User: The target is a bacterial sigma-70 family RNA polymerase sigma factor: MDEKELITKAKQGNKYCLNLLLQDNYKIVYGFLIKLTGDTHLSQDLVQETLLKATLNINKFKEECKFSTYLIQIAINTHKNYLRKNKIREKHDSLEIELSYNGESKIVNHLKFKEAIKYLQDMPYEKRTSFILKHYYGYSIEEISKILDVSQGTTKSRIHKTVKKLKDLLS
The starting design, a 77-residue minibinder, is: MSKYEINKEMLEKYEKKADELSRKKFDSNSEEERKRLQKELDKVDDEILYYLDKLGEADPEELSPEVKEFIYYQFNK
Where do they meet?

Advisor: Mostly along target helices. The binder's third helix lies against a largely nonpolar surface that includes target F113, I117, L120, F131 and L166. Its first two helices meet a more polar stretch from target S151 to K161. All structures and binding outcomes here are computer predictions, not measurements.

User: Is L52F with E66A predicted to improve on the starting design?

Advisor: No, they come out roughly equal. In binder helix 2, L52 rests on target S157, whereas F52 reaches K156 and H160. In helix 3, A66 settles against target L170, which E66 only grazes. Binder D45 meanwhile loses its hydrogen bonds to the target backbone, so gains and losses may cancel. The starting design remains the incumbent, the best so far.

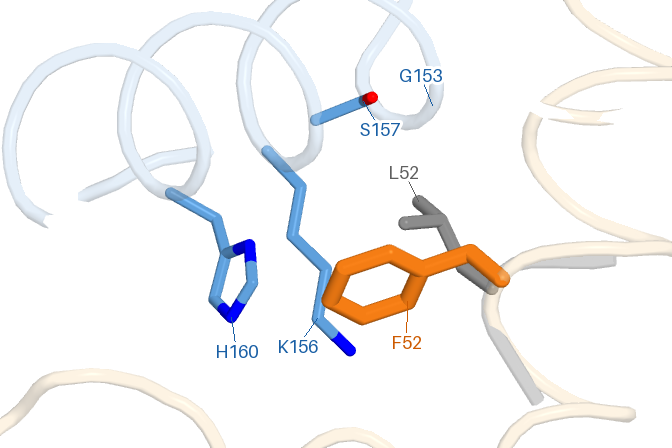
L52F, with the old side chain in gray, the new one in orange, and target G153, K156, S157 and H160 in blue. Dashes in these pictures mark polar contacts in a single prediction; a bond that most other predictions lack is treated as absent in the text.

User: Rank K68L against the incumbent: which is expected to bind more strongly?

Advisor: Neither; they look equivalent. This helix 3 position makes no lasting contact with the target as lysine or leucine, so the added nonpolar surface apparently has no partner. The edit is not kept.

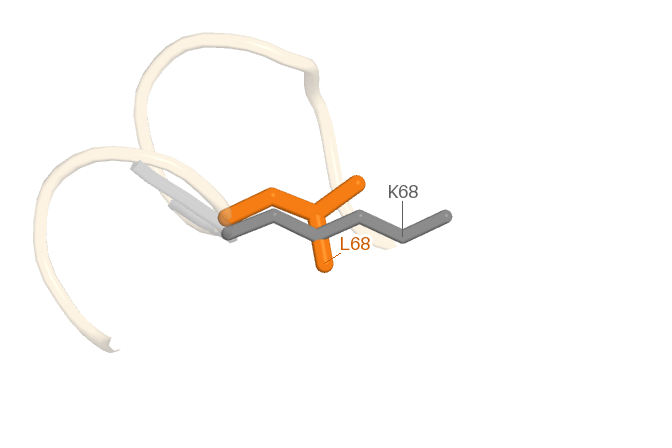
K68L, with no target residue near enough to be drawn.

User: Is D45E predicted to strengthen or weaken binding?

Advisor: To strengthen it greatly. In helix 2, D45 hydrogen-bonds to target S151 and the backbone of G153 and T154. E45, one carbon longer, lies against target T154 and S157, hydrogen-bonds to S157 and forms a salt bridge with K161, taking over both polar links from binder E15. The pose shifts, bringing binder D19 and S22 onto target P124. The extra reach plausibly allows a better seating overall. This variant becomes the incumbent.

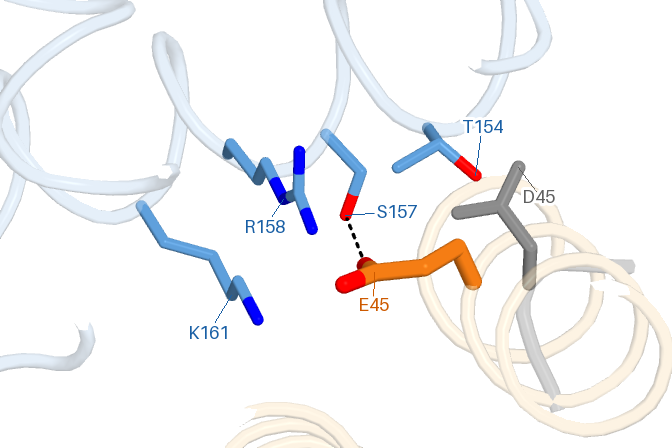
D45E near target T154, S157, R158 and K161, with the old binder superimposed on the new pose.

User: Does predicted binding survive I71R intact?

Advisor: No, it weakens sharply. I71, in helix 3, sits against target F131. With arginine, the binder has no reliable placement, so its contacts cannot be read. A long, charged side chain probably fits poorly against this aromatic surface. I71 stays.

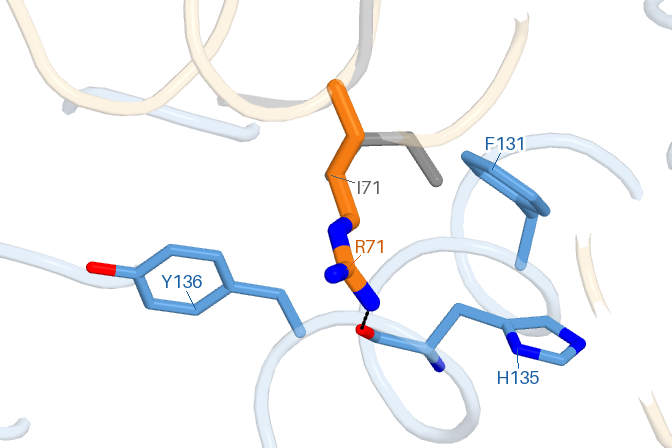
I71R beside target F131, H135 and Y136.

User: Does Y73N reduce the binder's predicted hold on the target?

Advisor: Yes, the hold is reduced. Y73, in helix 3, leans on target I97 and F113 and hydrogen-bonds to the E98 backbone. Asparagine maintains none of this, and binder V67 and F70 also lose touch with target L166. It seems too short and polar to cover the patch, and is dropped.

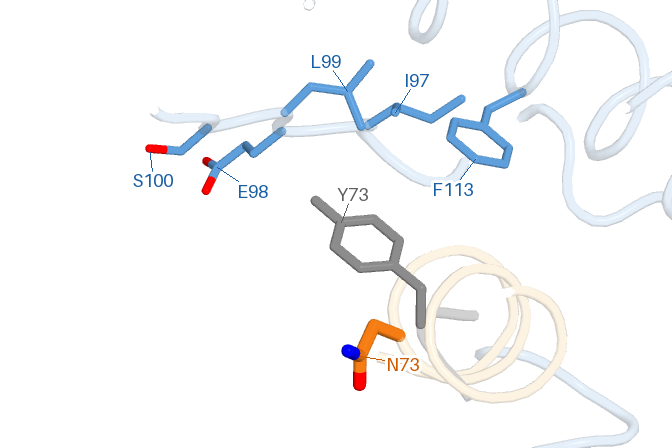
Y73N with target I97, E98, L99 and F113.

User: Is S64F a predicted improvement on the incumbent?

Advisor: No, a step backward. S64, in the loop before helix 3, only brushes target K167, while F64 lies against it. That added contact does not explain the decline. Serine often caps the start of a helix, a role phenylalanine cannot fill, but that is conjecture here. S64 stays.

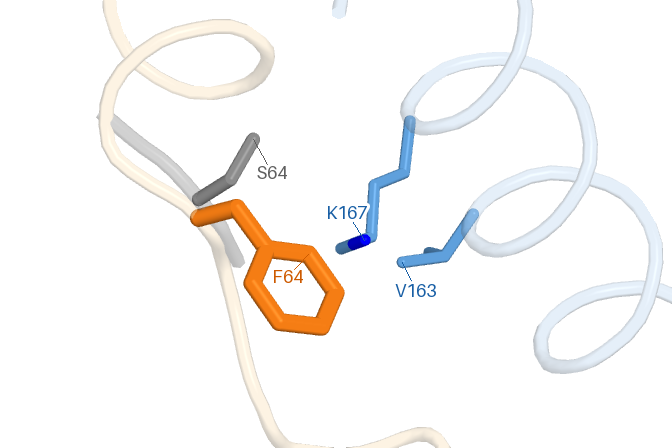
S64F near target V163 and K167.

User: Which ranks higher for predicted binding, Q74Y or the incumbent?

Advisor: The variant appears far stronger. Q74, in helix 3, touches target L95 and I117, whereas Y74 nestles against L120 and F131. Binder F75 also gains target F131, and I71 gains H135. An aromatic ring likely fills this nonpolar surface better than an amide, outweighing hydrogen bonds lost elsewhere. The incumbent now carries D45E and Q74Y.

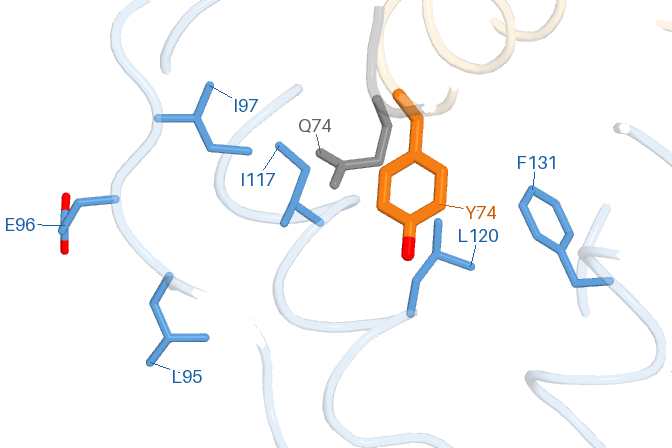
Q74Y among target L95, I117, L120 and F131.

User: Should F70I strengthen or weaken binding?

Advisor: It is predicted to weaken it considerably. F70, in helix 3, spans target F113, A116, I117, L120, L166 and L170. Isoleucine retains F113, A116 and L170 but misses the rest, and binder S22 and R23 lose target P124. Being nonpolar is apparently not enough without the ring's size and shape. F70 stays.

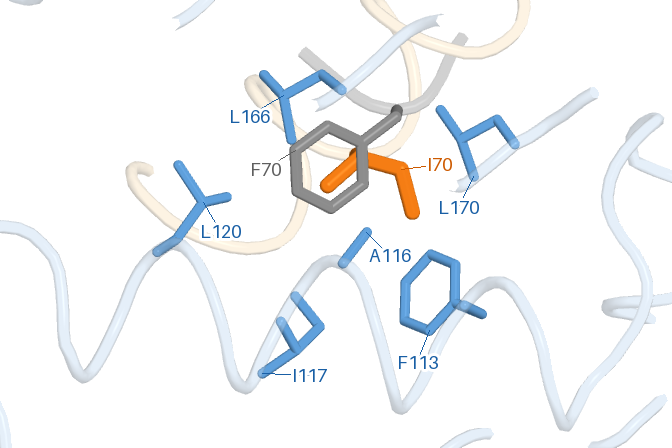
F70I amid target F113, A116, I117, L120, L166 and L170.

User: Does modelled binding come through F26I with E57S intact?

Advisor: No, it falls steeply. F26, in helix 1, rests against target K80, L83 and Y125, and its backbone hydrogen-bonds to R84; I26 merely skims R84 and E126. In the loop, E57 lies along target K164, while S57 finds no stable partner. Both smaller side chains give up contact, so the blame cannot be divided. Neither is kept.

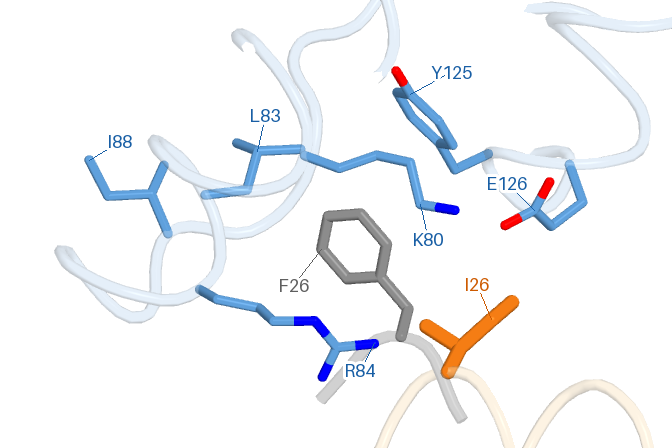
F26I near target K80, L83, R84, Y125 and E126.

User: Is D27P expected to loosen the binder's hold?

Advisor: Yes, severely. D27, in helix 1, forms a salt bridge with target R89, and the proline variant settles into no dependable pose. Proline removes the charge and may also distort the helix beside binder F26; either could matter. The incumbent stands.

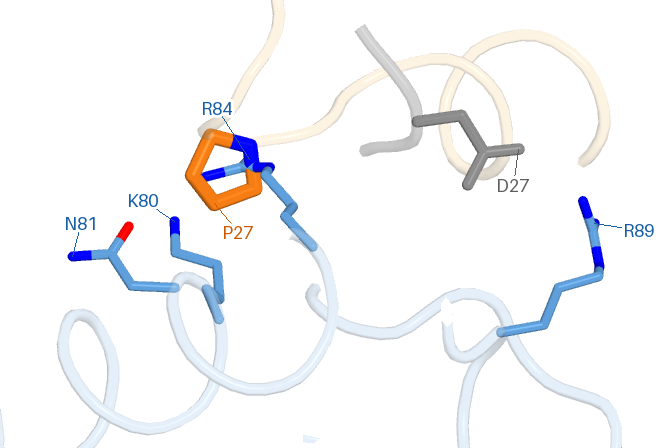
D27P near target K80, N81, R84 and R89, with the variant superimposed on the earlier pose.

User: Is E15M with A58P predicted to beat the incumbent?

Advisor: Yes, an improvement. In helix 1, M15 lies against target K161, as E15 does. In the loop, A58 hardly meets target H160, but the backbone of P58 hydrogen-bonds to it, and binder P60 gains target V163. Proline may steady the loop, and methionine may suit the lysine's hydrocarbon stem, but neither edit is tested alone. Both join the incumbent.

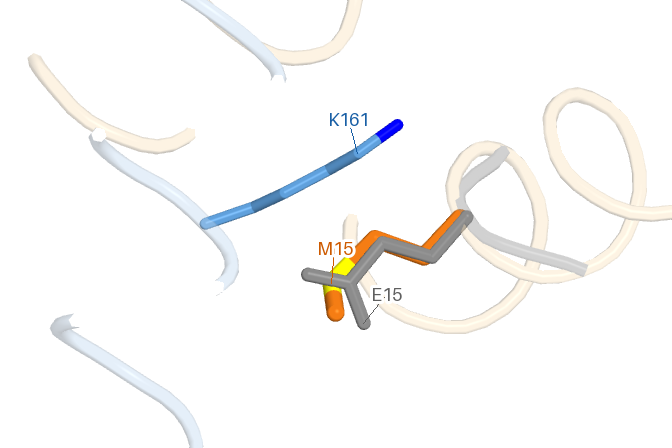
E15M beside target K161.

User: Rank Y73M against the incumbent for predicted binding.

Advisor: They look equivalent. Y73 now touches target I97, L99 and F113, while methionine keeps only F113. Since asparagine loses that contact too and fares worse, covering F113 may be the more important job. Y73 stays.

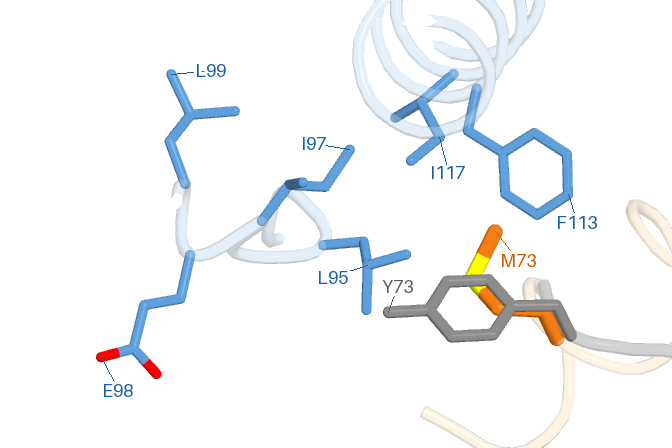
Y73M with target I97, L99, F113 and I117.

User: Does Y73F strengthen or weaken predicted binding?

Advisor: Neither; it stays about the same. Phenylalanine also keeps target F113 and gives up I97 and L99. The tyrosine hydroxyl therefore seems dispensable when a large nonpolar side chain remains. The incumbent is unchanged.

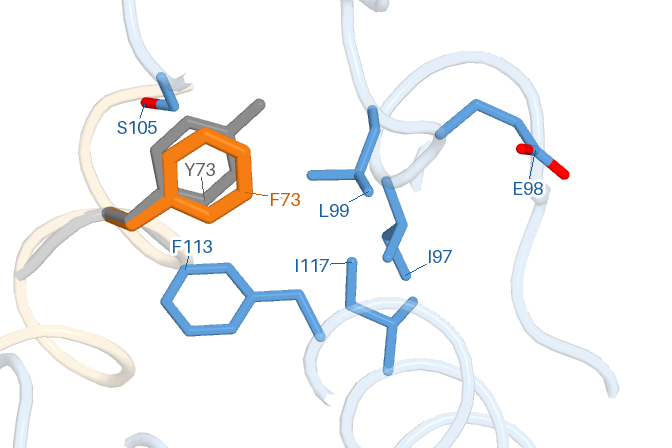
Y73F with target I97, L99, F113 and I117.

User: Is binding expected to survive M15Q with Y73H intact?

Advisor: No, it weakens greatly. Q15 still lies against target K161, and H73 keeps F113 while losing I97 and L99, just as the tolerated methionine and phenylalanine do. The contacts thus leave the drop unexplained. Both new side chains are more polar, which may matter, but their effects cannot be separated. Neither is carried forward.

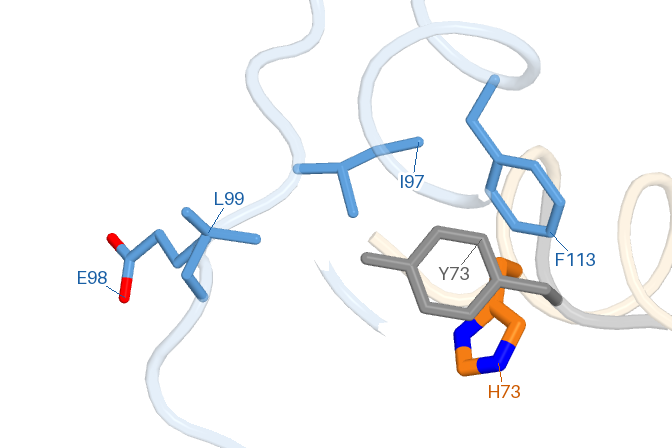
Y73H with target I97, E98, L99 and F113.

User: Does L49I with F75H reduce the predicted hold?

Advisor: Yes, drastically, and no trustworthy pose remains. L49, in helix 2, sits against target G153, K156 and S157. F75, in helix 3, contacts target K35, F131, I132, H135 and Y136. Isoleucine's branching near the backbone might spoil the first fit, or histidine's polarity the second. Both edits are dropped.

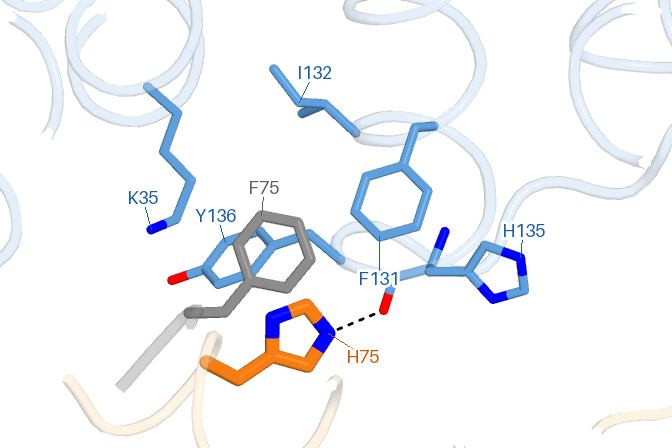
F75H among target K35, F131, I132, H135 and Y136.

User: Which design is best overall?

Advisor: The one carrying E15M, D45E, A58P and Q74Y, which has a confidently modelled interface and is predicted to bind far better than the start: MSKYEINKEMLEKYMKKADELSRKKFDSNSEEERKRLQKELDKVEDEILYYLDKLGEPDPEELSPEVKEFIYYYFNK

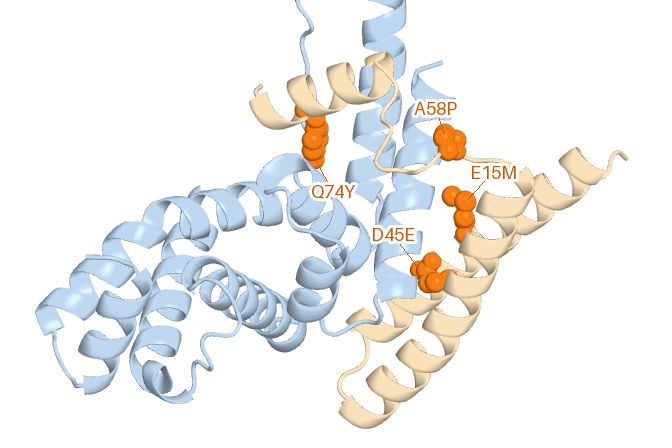
The whole final complex, with the target pale blue, the binder pale orange and side chains that differ from the start as orange spheres.

User: What does this target want from a binder?

Advisor: The predictions favor large nonpolar side chains along binder helix 3: F70 across target F113, L120 and L166, I71 against F131, and Y74 over L120 and F131. Binder position 73 accepts tyrosine, phenylalanine or methionine against target F113. On the polar side, they favor glutamate at binder position 45, long enough to reach target S157 and K161.

M15 and P58 are supported only as a pair. Binder F26, L49, E57 and F75 look worth keeping, though each is changed only alongside another edit.

The predictions argue against shrinking binder F70, or placing arginine at 71, asparagine at 73, proline at 27 or phenylalanine at 64. Nonpolar surface appears to help where it fits a matching patch of the target, and brings no predicted gain at binder position 68, which lacks one.